User: What is the target, and where does the binder sit on it?

Expert: It is an Hpt domain protein from Rhodobacterales. The site is mostly helical, with an acidic stretch and exposed hydrophobic side chains.

User: The target sequence is: MIDWARVRELQDEIGADDFGEIVEVFMEEVEAAIGALPDADKGSELEELMHLIKGCAWNLGFRELGKLCAAGEAAAEAGNGGSVDIDAVMQAFEAAQKVFTEGLQEQRVA

The starting design, a 72-residue minibinder, is: QKHFKYEYAGHFLFIFMRRIKRTGKKISEEEVEEILEEVVEEVEEVEDEEEVSRKIFRKMFRKIKERARRKQ

Here is the predicted structure of the unmutated complex.
């Protein structure tokens, strides 16, 4: 679900003070992109949104979301954007966000 | 044939520009563009797209943070 080794690498590189703000920025970008998915055309708009979510997911360690968006990007590029399961992408983000937030709270308390 | 580092540098440039405007940090858009060019030259293009994405982000952020620190 979450690649915590990648998360720790990011924390170490960025520093604790900035990490929380960068996470908020990535979450805001993903939320905005996901919110745009229902109205996006199934071609270049979908491809661009999938690419953006993918990049953010990889930096946050959201492995399943990243895989879904990579597949969605490839499908849209190939003219098969109509096959992309938008609900699955949204569900993967919500699940990862919950696990990620809970994991960070436990890390801070411990 | 694809150049992942340019794609991700462009995407993260946009993200950092939004953050700079929101936080009021004293780094100009020109300075962030200079950092993008530096990072693209420094990061080795590899087939692992995810690795390229993470390396680009980390290097850009470190350079931005270092330049912001100099202005304090």
């Amino acid at each position: 679900m979450i690649d915590w080794a990648r998360v720790r690498e990011l924390q170490d590189e960025i520093g604790a003070d900035d990490f929380g703000e960068i996470v908020e920025v990535f979450m805001e970008e993903v939320e905005a992109a996901i919110g745009a998915l229902p109205d996006a055309d199934k071609g270049s708009e979908l491809e661009e949104l999938m690419h953006l979510i993918k990049g953010c997911a990889w930096n946050l360690g959201f492995r399943e979301l990243g895989k879904l968006c990579a597949a969605g990007e490839a499908a849209a590029e190939a003219g098969n954007g109509g096959s992309v399961d938008i609900d699955a992408v949204m569900q993967a983000f919500e699940a990862a966000q919950k696990v990620f937030t809970e994991g960070l709270q436990e890390q801070r308390v411990a | 044939q694809k150049h992942f580092k340019y794609e991700y540098a462009g995407h993260f440039l946009f993200i950092f520009m939004r953050r700079i405007k929101r936080t009021g940090k004293k780094i100009s858009e020109e300075e962030v563009e200079e950092i993008l060019e530096e990072v693209v030259e420094e990061v080795e293009e590899v087939e692992d797209e995810e690795e390229v994405s993470r390396k680009i982000f980390r290097k850009m952020f470190r350079k931005i943070k270092e330049r912001a620190r100099r202005k304090q």

How much of what follows is measured?

Expert: None: the structures and binding outcomes are all computed, with no experiment behind them. Each candidate is compared with the template, the best design so far.

User: The first candidate is Y8T, in the binder's helix 1. The tyrosine rests against target H51. What happens?

Expert: Predicted binding is about the same, so the template stays. Threonine hydrogen-bonds to H51 and binder F4 comes against that ring, perhaps making up for the lost bulk.

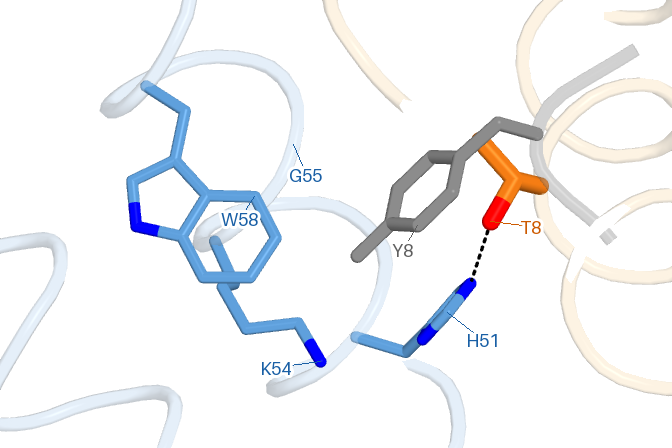
Y8T near target H51, K54, G55 and W58, with the old side chain gray, the new one orange and target residues blue. In every panel, a dashed line is a polar contact in that particular model; some don't hold up in repeat predictions, and the text doesn't count them.

User: What about R19F? This helix 1 arginine lies against target E21 and V25, forming a salt bridge with E21.

Expert: The candidate is expected to be a stronger binder and becomes the template. Phenylalanine contacts target D18, E21 and I22, while binder I15 and R18 reach V25. Covering hydrophobic surface probably outweighs an exposed salt bridge.

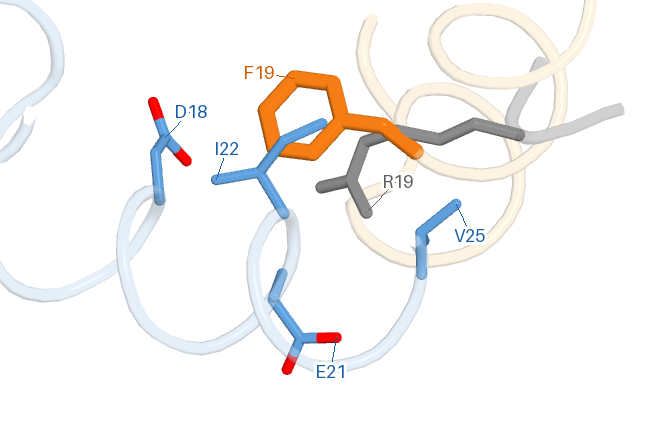
R19F with target D18, E21, I22 and V25.

User: In helix 3, binder E50 leans on target W58. How does E50M fare?

Expert: A stronger binder is expected, and the change is kept. Methionine touches the same tryptophan, and binder R54 gains a salt bridge with target D3. A flexible, nonpolar side chain likely suits the indole ring better than a carboxylate.

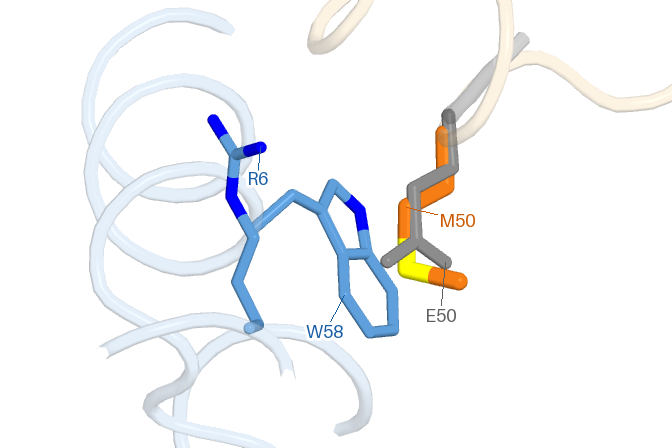
E50M with target R6 and W58.

User: And E7Q+E49D? Binder E7 only grazes target H51. Binder E49 pairs with target K54 but lies near the like-charged E73.

Expert: Together they give what is expected to be a stronger binder, the new template. Q7 settles against H51. D49 keeps the salt bridge, presses against K54 and hydrogen-bonds to target W58, while binder Y8 also engages K54. The shorter acid may allow a closer fit, though this pair cannot assign the credit.

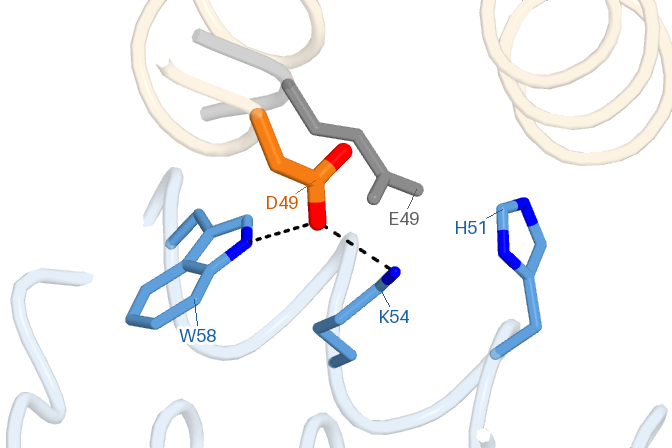
E49D with target H51, K54 and W58.

User: Take S53T+R54Q, in helix 3. Binder S53 touches target W58 and hydrogen-bonds to N59. Binder R54 bridges to target D3, lies against W58 and the like-charged R6, and bonds to W58's backbone.

Expert: This one is expected to be a weaker binder and is dropped. T53 keeps serine's contacts. Q54 retains the backbone bond and touches target N59, but loses the D3 bridge and the packing against W58. Threonine's extra methyl could be awkward here, but the two effects are not separated.

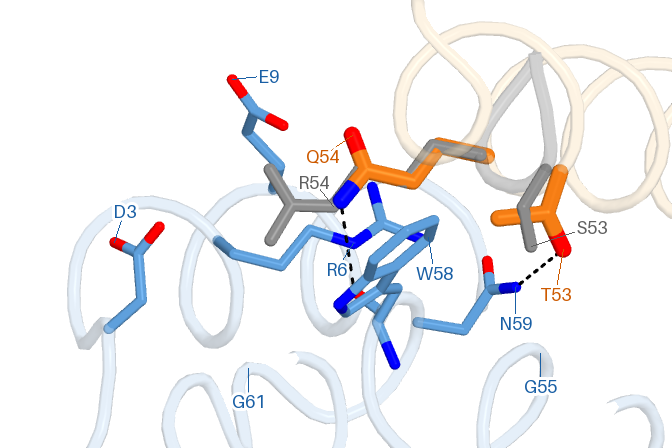
S53T+R54Q with target D3, R6, W58 and N59.

User: What does L13V+R62E do? Neither binder residue, in helices 1 and 3 respectively, has a steady target contact.

Expert: Expected binding hardly moves, and the template stands. Neither replacement engages the target, which probably explains the tolerance, although binder F16 loses touch with target I22.

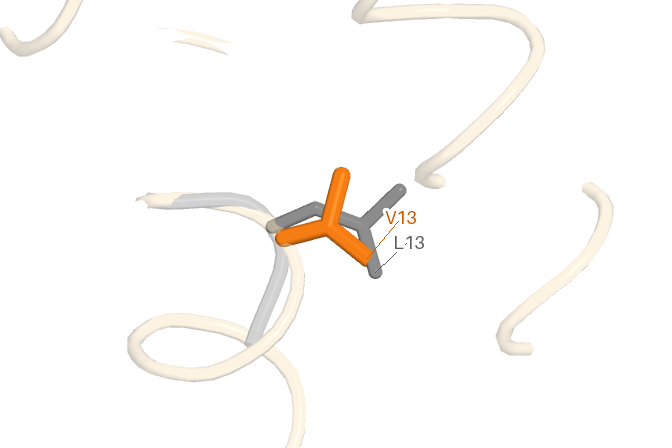
L13V, with no target residue close enough to be drawn.

User: How about K5L+R54Q? Binder K5, in helix 1, makes no lasting contact, while R54 meets target D3, R6 and W58.

Expert: The prediction is level with the template, which stays. L5 remains out of contact, and Q54 keeps R6 and the W58 backbone bond. The D3 bridge thus seems dispensable, casting suspicion on S53T in the earlier pair, unless K5L compensates here.

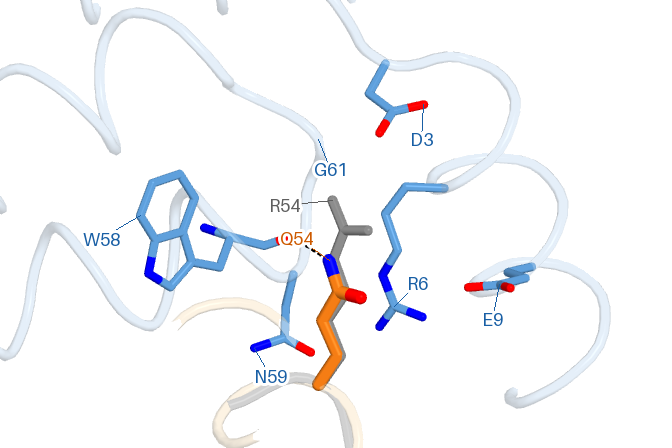
R54Q with target D3, R6, W58 and N59.

User: Binder H11, in helix 1, touches target H51 and L52, and binder R62 has no steady partner. What comes of H11D+R62E?

Expert: It is expected to bind about as well, so neither change is adopted. D11 retains only L52, and E62 finds no partner. The contact between the two histidines appears to matter little.

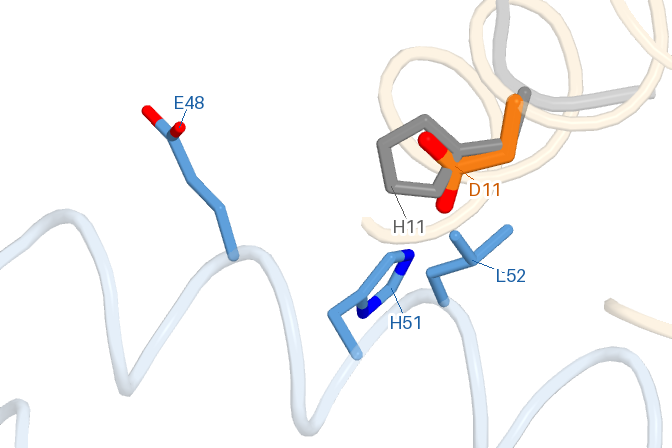
H11D with target E48, H51 and L52.

User: Binder Y8 now lies against target H51, K54 and G55, and hydrogen-bonds to K54. What about Y8F?

Expert: No real difference is predicted, and tyrosine stays. Phenylalanine touches the same residues without the hydrogen bond, suggesting the hydroxyl adds little.

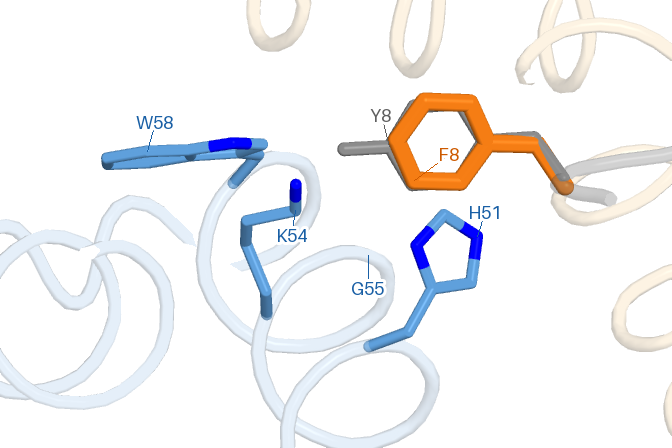
Y8F with target H51, K54, G55 and W58.

User: And F4E+Q7M, in helix 1? Both binder residues touch target H51, and F4 also meets E73.

Expert: The candidate is expected to be neither stronger nor weaker, leaving the template in place. M7 still touches H51, and binder E4 and H11 hydrogen-bond to it. Those bonds may offset losing the phenyl ring and placing an acid near target E73.

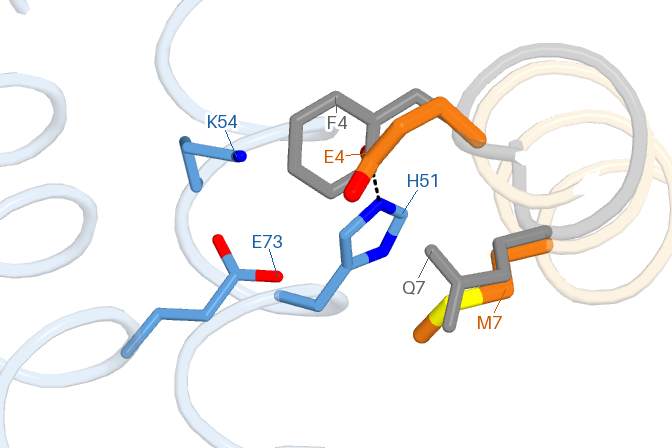
F4E+Q7M with target H51, K54 and E73.

User: Consider H11D+R18K. Binder H11 contacts target H51 and L52. Binder R18, also in helix 1, lies on target V25 and E29, with salt bridges to E28 and E29.

Expert: This is expected to be a stronger binder, and both changes enter the template. D11 keeps L52, while K18 keeps V25 and E29 but gives up E28. H11D's earlier neutral showing points toward R18K, though neither appears alone and the contacts do not explain the gain.

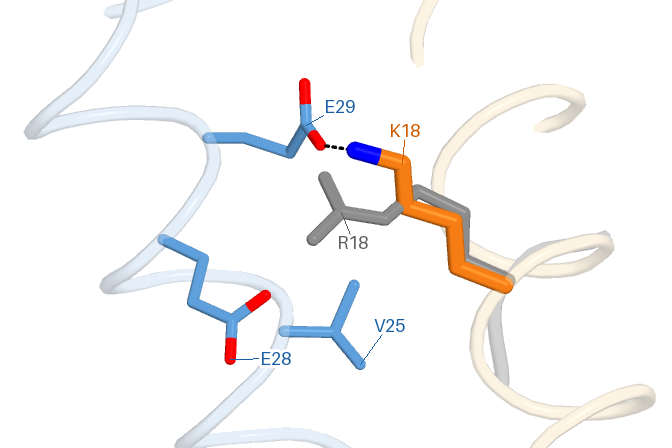
R18K with target V25, E28 and E29.

User: What of R54Q+K65F? Binder R54 meets target D3, R6 and W58. Binder K65, in helix 3, bridges to target D18 and hydrogen-bonds to the backbone of I14.

Expert: Expect a weaker binder, so the template holds. Q54 again loses D3, and F65 merely brushes D18. Since R54Q is tolerated alongside K5L, the likelier cost is replacing lysine with a ring that can make neither of its polar bonds.

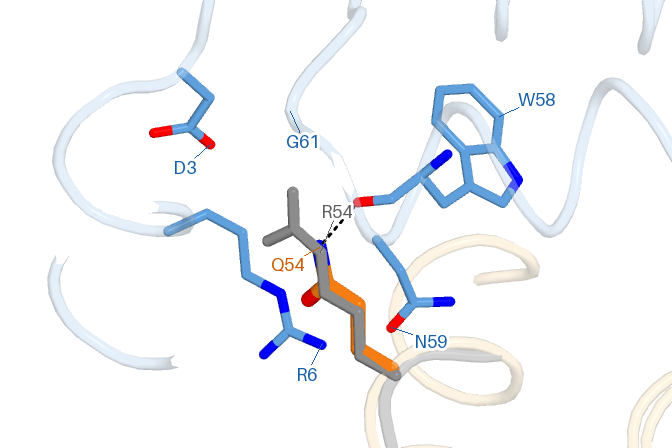
R54Q with target D3, R6, W58 and N59.

User: Binder F12, in helix 1, sits against target G55. How does F12Y do?

Expert: Binding is predicted to be much the same, and F12 remains. Tyrosine hydrogen-bonds to target N59 and the G55 backbone, but binder S53 loses its own bond to that backbone, so this may be an even trade.

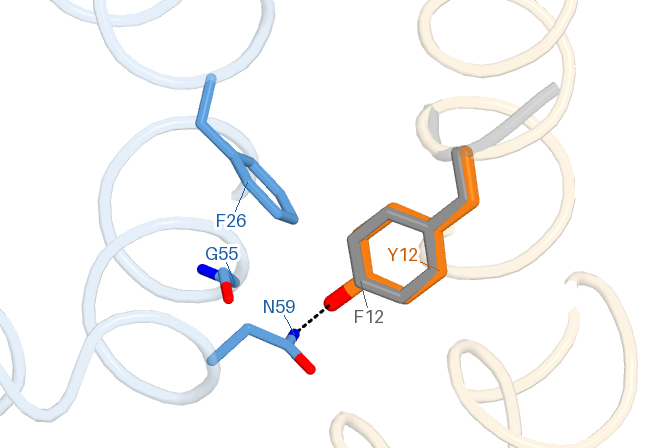
F12Y with target F26, G55 and N59.

User: What about D49E? The binder's aspartate touches and forms a salt bridge with target K54, hydrogen-bonds to W58 and lies near E73.

Expert: It is expected to be a much weaker binder and is discarded. Glutamate keeps the salt bridge but touches W58 without the hydrogen bond. Binder F4, Y8 and F12 also lose their packing against target H51, K54 and G55, respectively. With charge unchanged, one extra methylene seems to unsettle the neighboring helix, supporting E49D's part in the earlier gain.

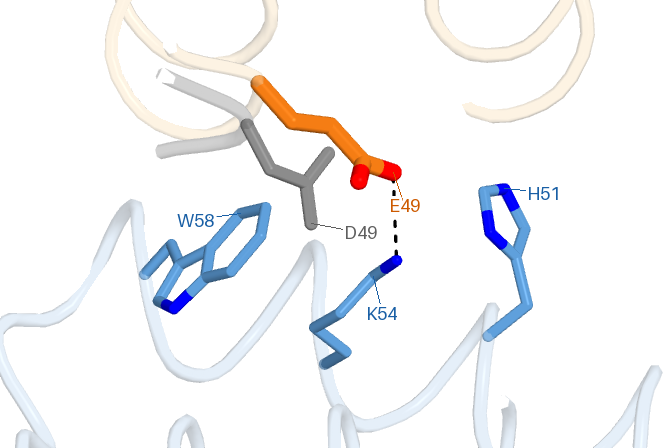
D49E with target H51, K54 and W58.

User: How does Y8T fare on this template, where the tyrosine touches target H51, K54 and G55 and hydrogen-bonds to K54?

Expert: The expected strength is roughly unchanged, so Y8 stays. Threonine bonds to H51, and binder D49 loses its bridge to K54. New contacts from binder F4 and D49 to target W58 may compensate.

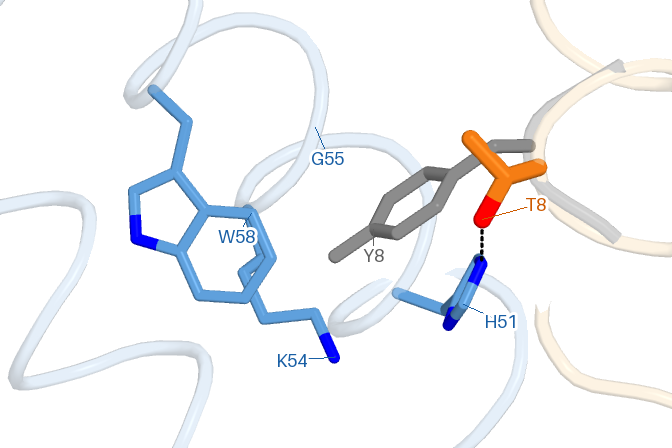
Y8T with target H51, K54, G55 and W58.

User: And D49E+R58L? Binder D49 engages target K54 and W58. Binder R58, in helix 3, lies against target E13 in a salt bridge.

Expert: The pair is expected to make a weaker binder and is not kept. E49 again lacks the W58 hydrogen bond, and the same helix 1 packing disappears. L58 touches target E9 and E13, while binder R62 takes over the bridge. D49E alone could account for the decline.

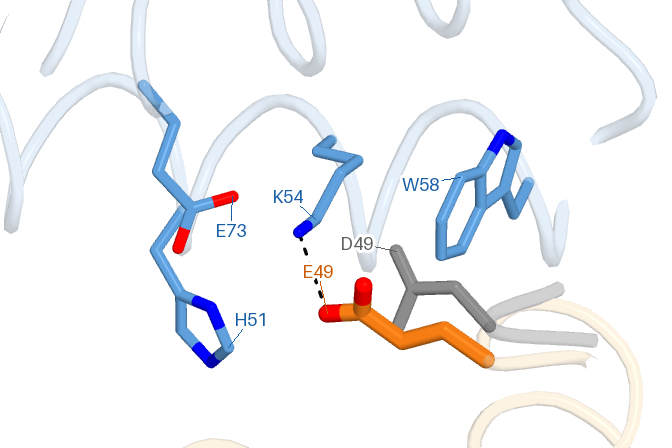
D49E with target H51, K54, W58 and E73.

User: What happens with I15L+D49Y? Binder I15, in helix 1, contacts target V25, F26 and E29, while D49 bonds to target K54 and W58.

Expert: A far weaker binder is expected, and the template is retained. L15 loses V25. Y49 lies against target G55 and W58 and hydrogen-bonds to N59, but both it and binder Y8 lose K54. A bulky residue at 49 probably disturbs that corner, though I15L may share the blame.

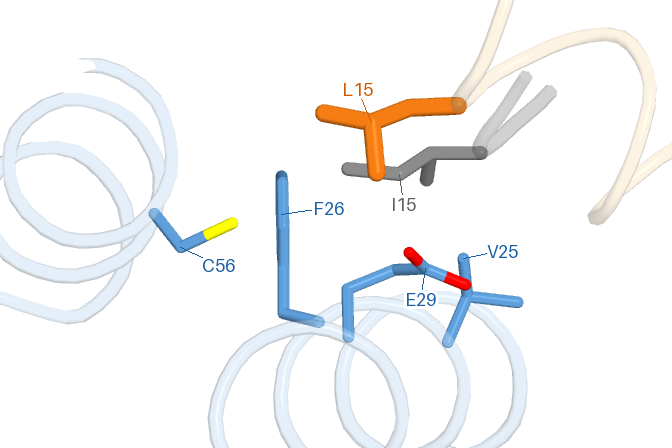
I15L with target V25, F26, E29 and C56.

User: Which design comes out best overall?

Expert: The template carrying E7Q+H11D+R18K+R19F+E49D+E50M, which is expected to be a much stronger binder than the start, with a confidently predicted interface.

Its sequence is: QKHFKYQYAGDFLFIFMKFIKRTGKKISEEEVEEILEEVVEEVEEVEDDMEVSRKIFRKMFRKIKERARRKQ

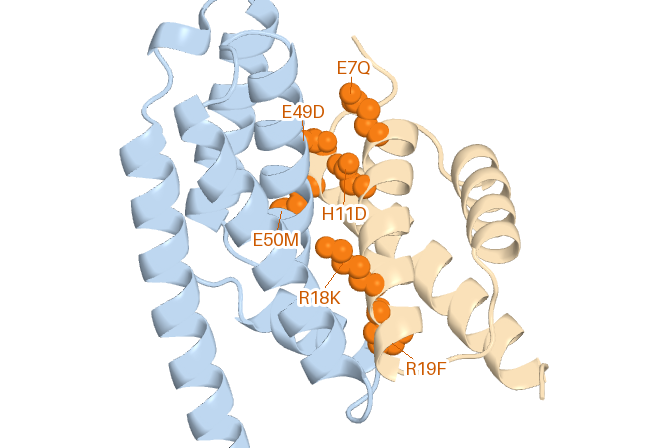
The whole final complex, with the target pale blue, the binder pale orange and side chains that differ from the start as orange spheres.

User: So what does this target want from a binder?

Expert: The predictions favor nonpolar cover for its exposed hydrophobic residues: phenylalanine at binder position 19 against target I22, and methionine at 50 against W58. Binder F57 and F61 cover the patch around target I14 and I22, though no candidate tests them. The clearest preference is a short acid, aspartate, at binder position 49, beside target K54 and W58.

With less certainty, they favor lysine at binder positions 18 and 65, facing target E29 and D18, and serine at 53 near N59. Binder positions 4, 8 and 12 tolerate the alternatives tried, and extra hydrogen bonds there bring no predicted gain. They argue against glutamate at 49 and, from paired changes only, tyrosine at 49, threonine at 53 and phenylalanine at 65.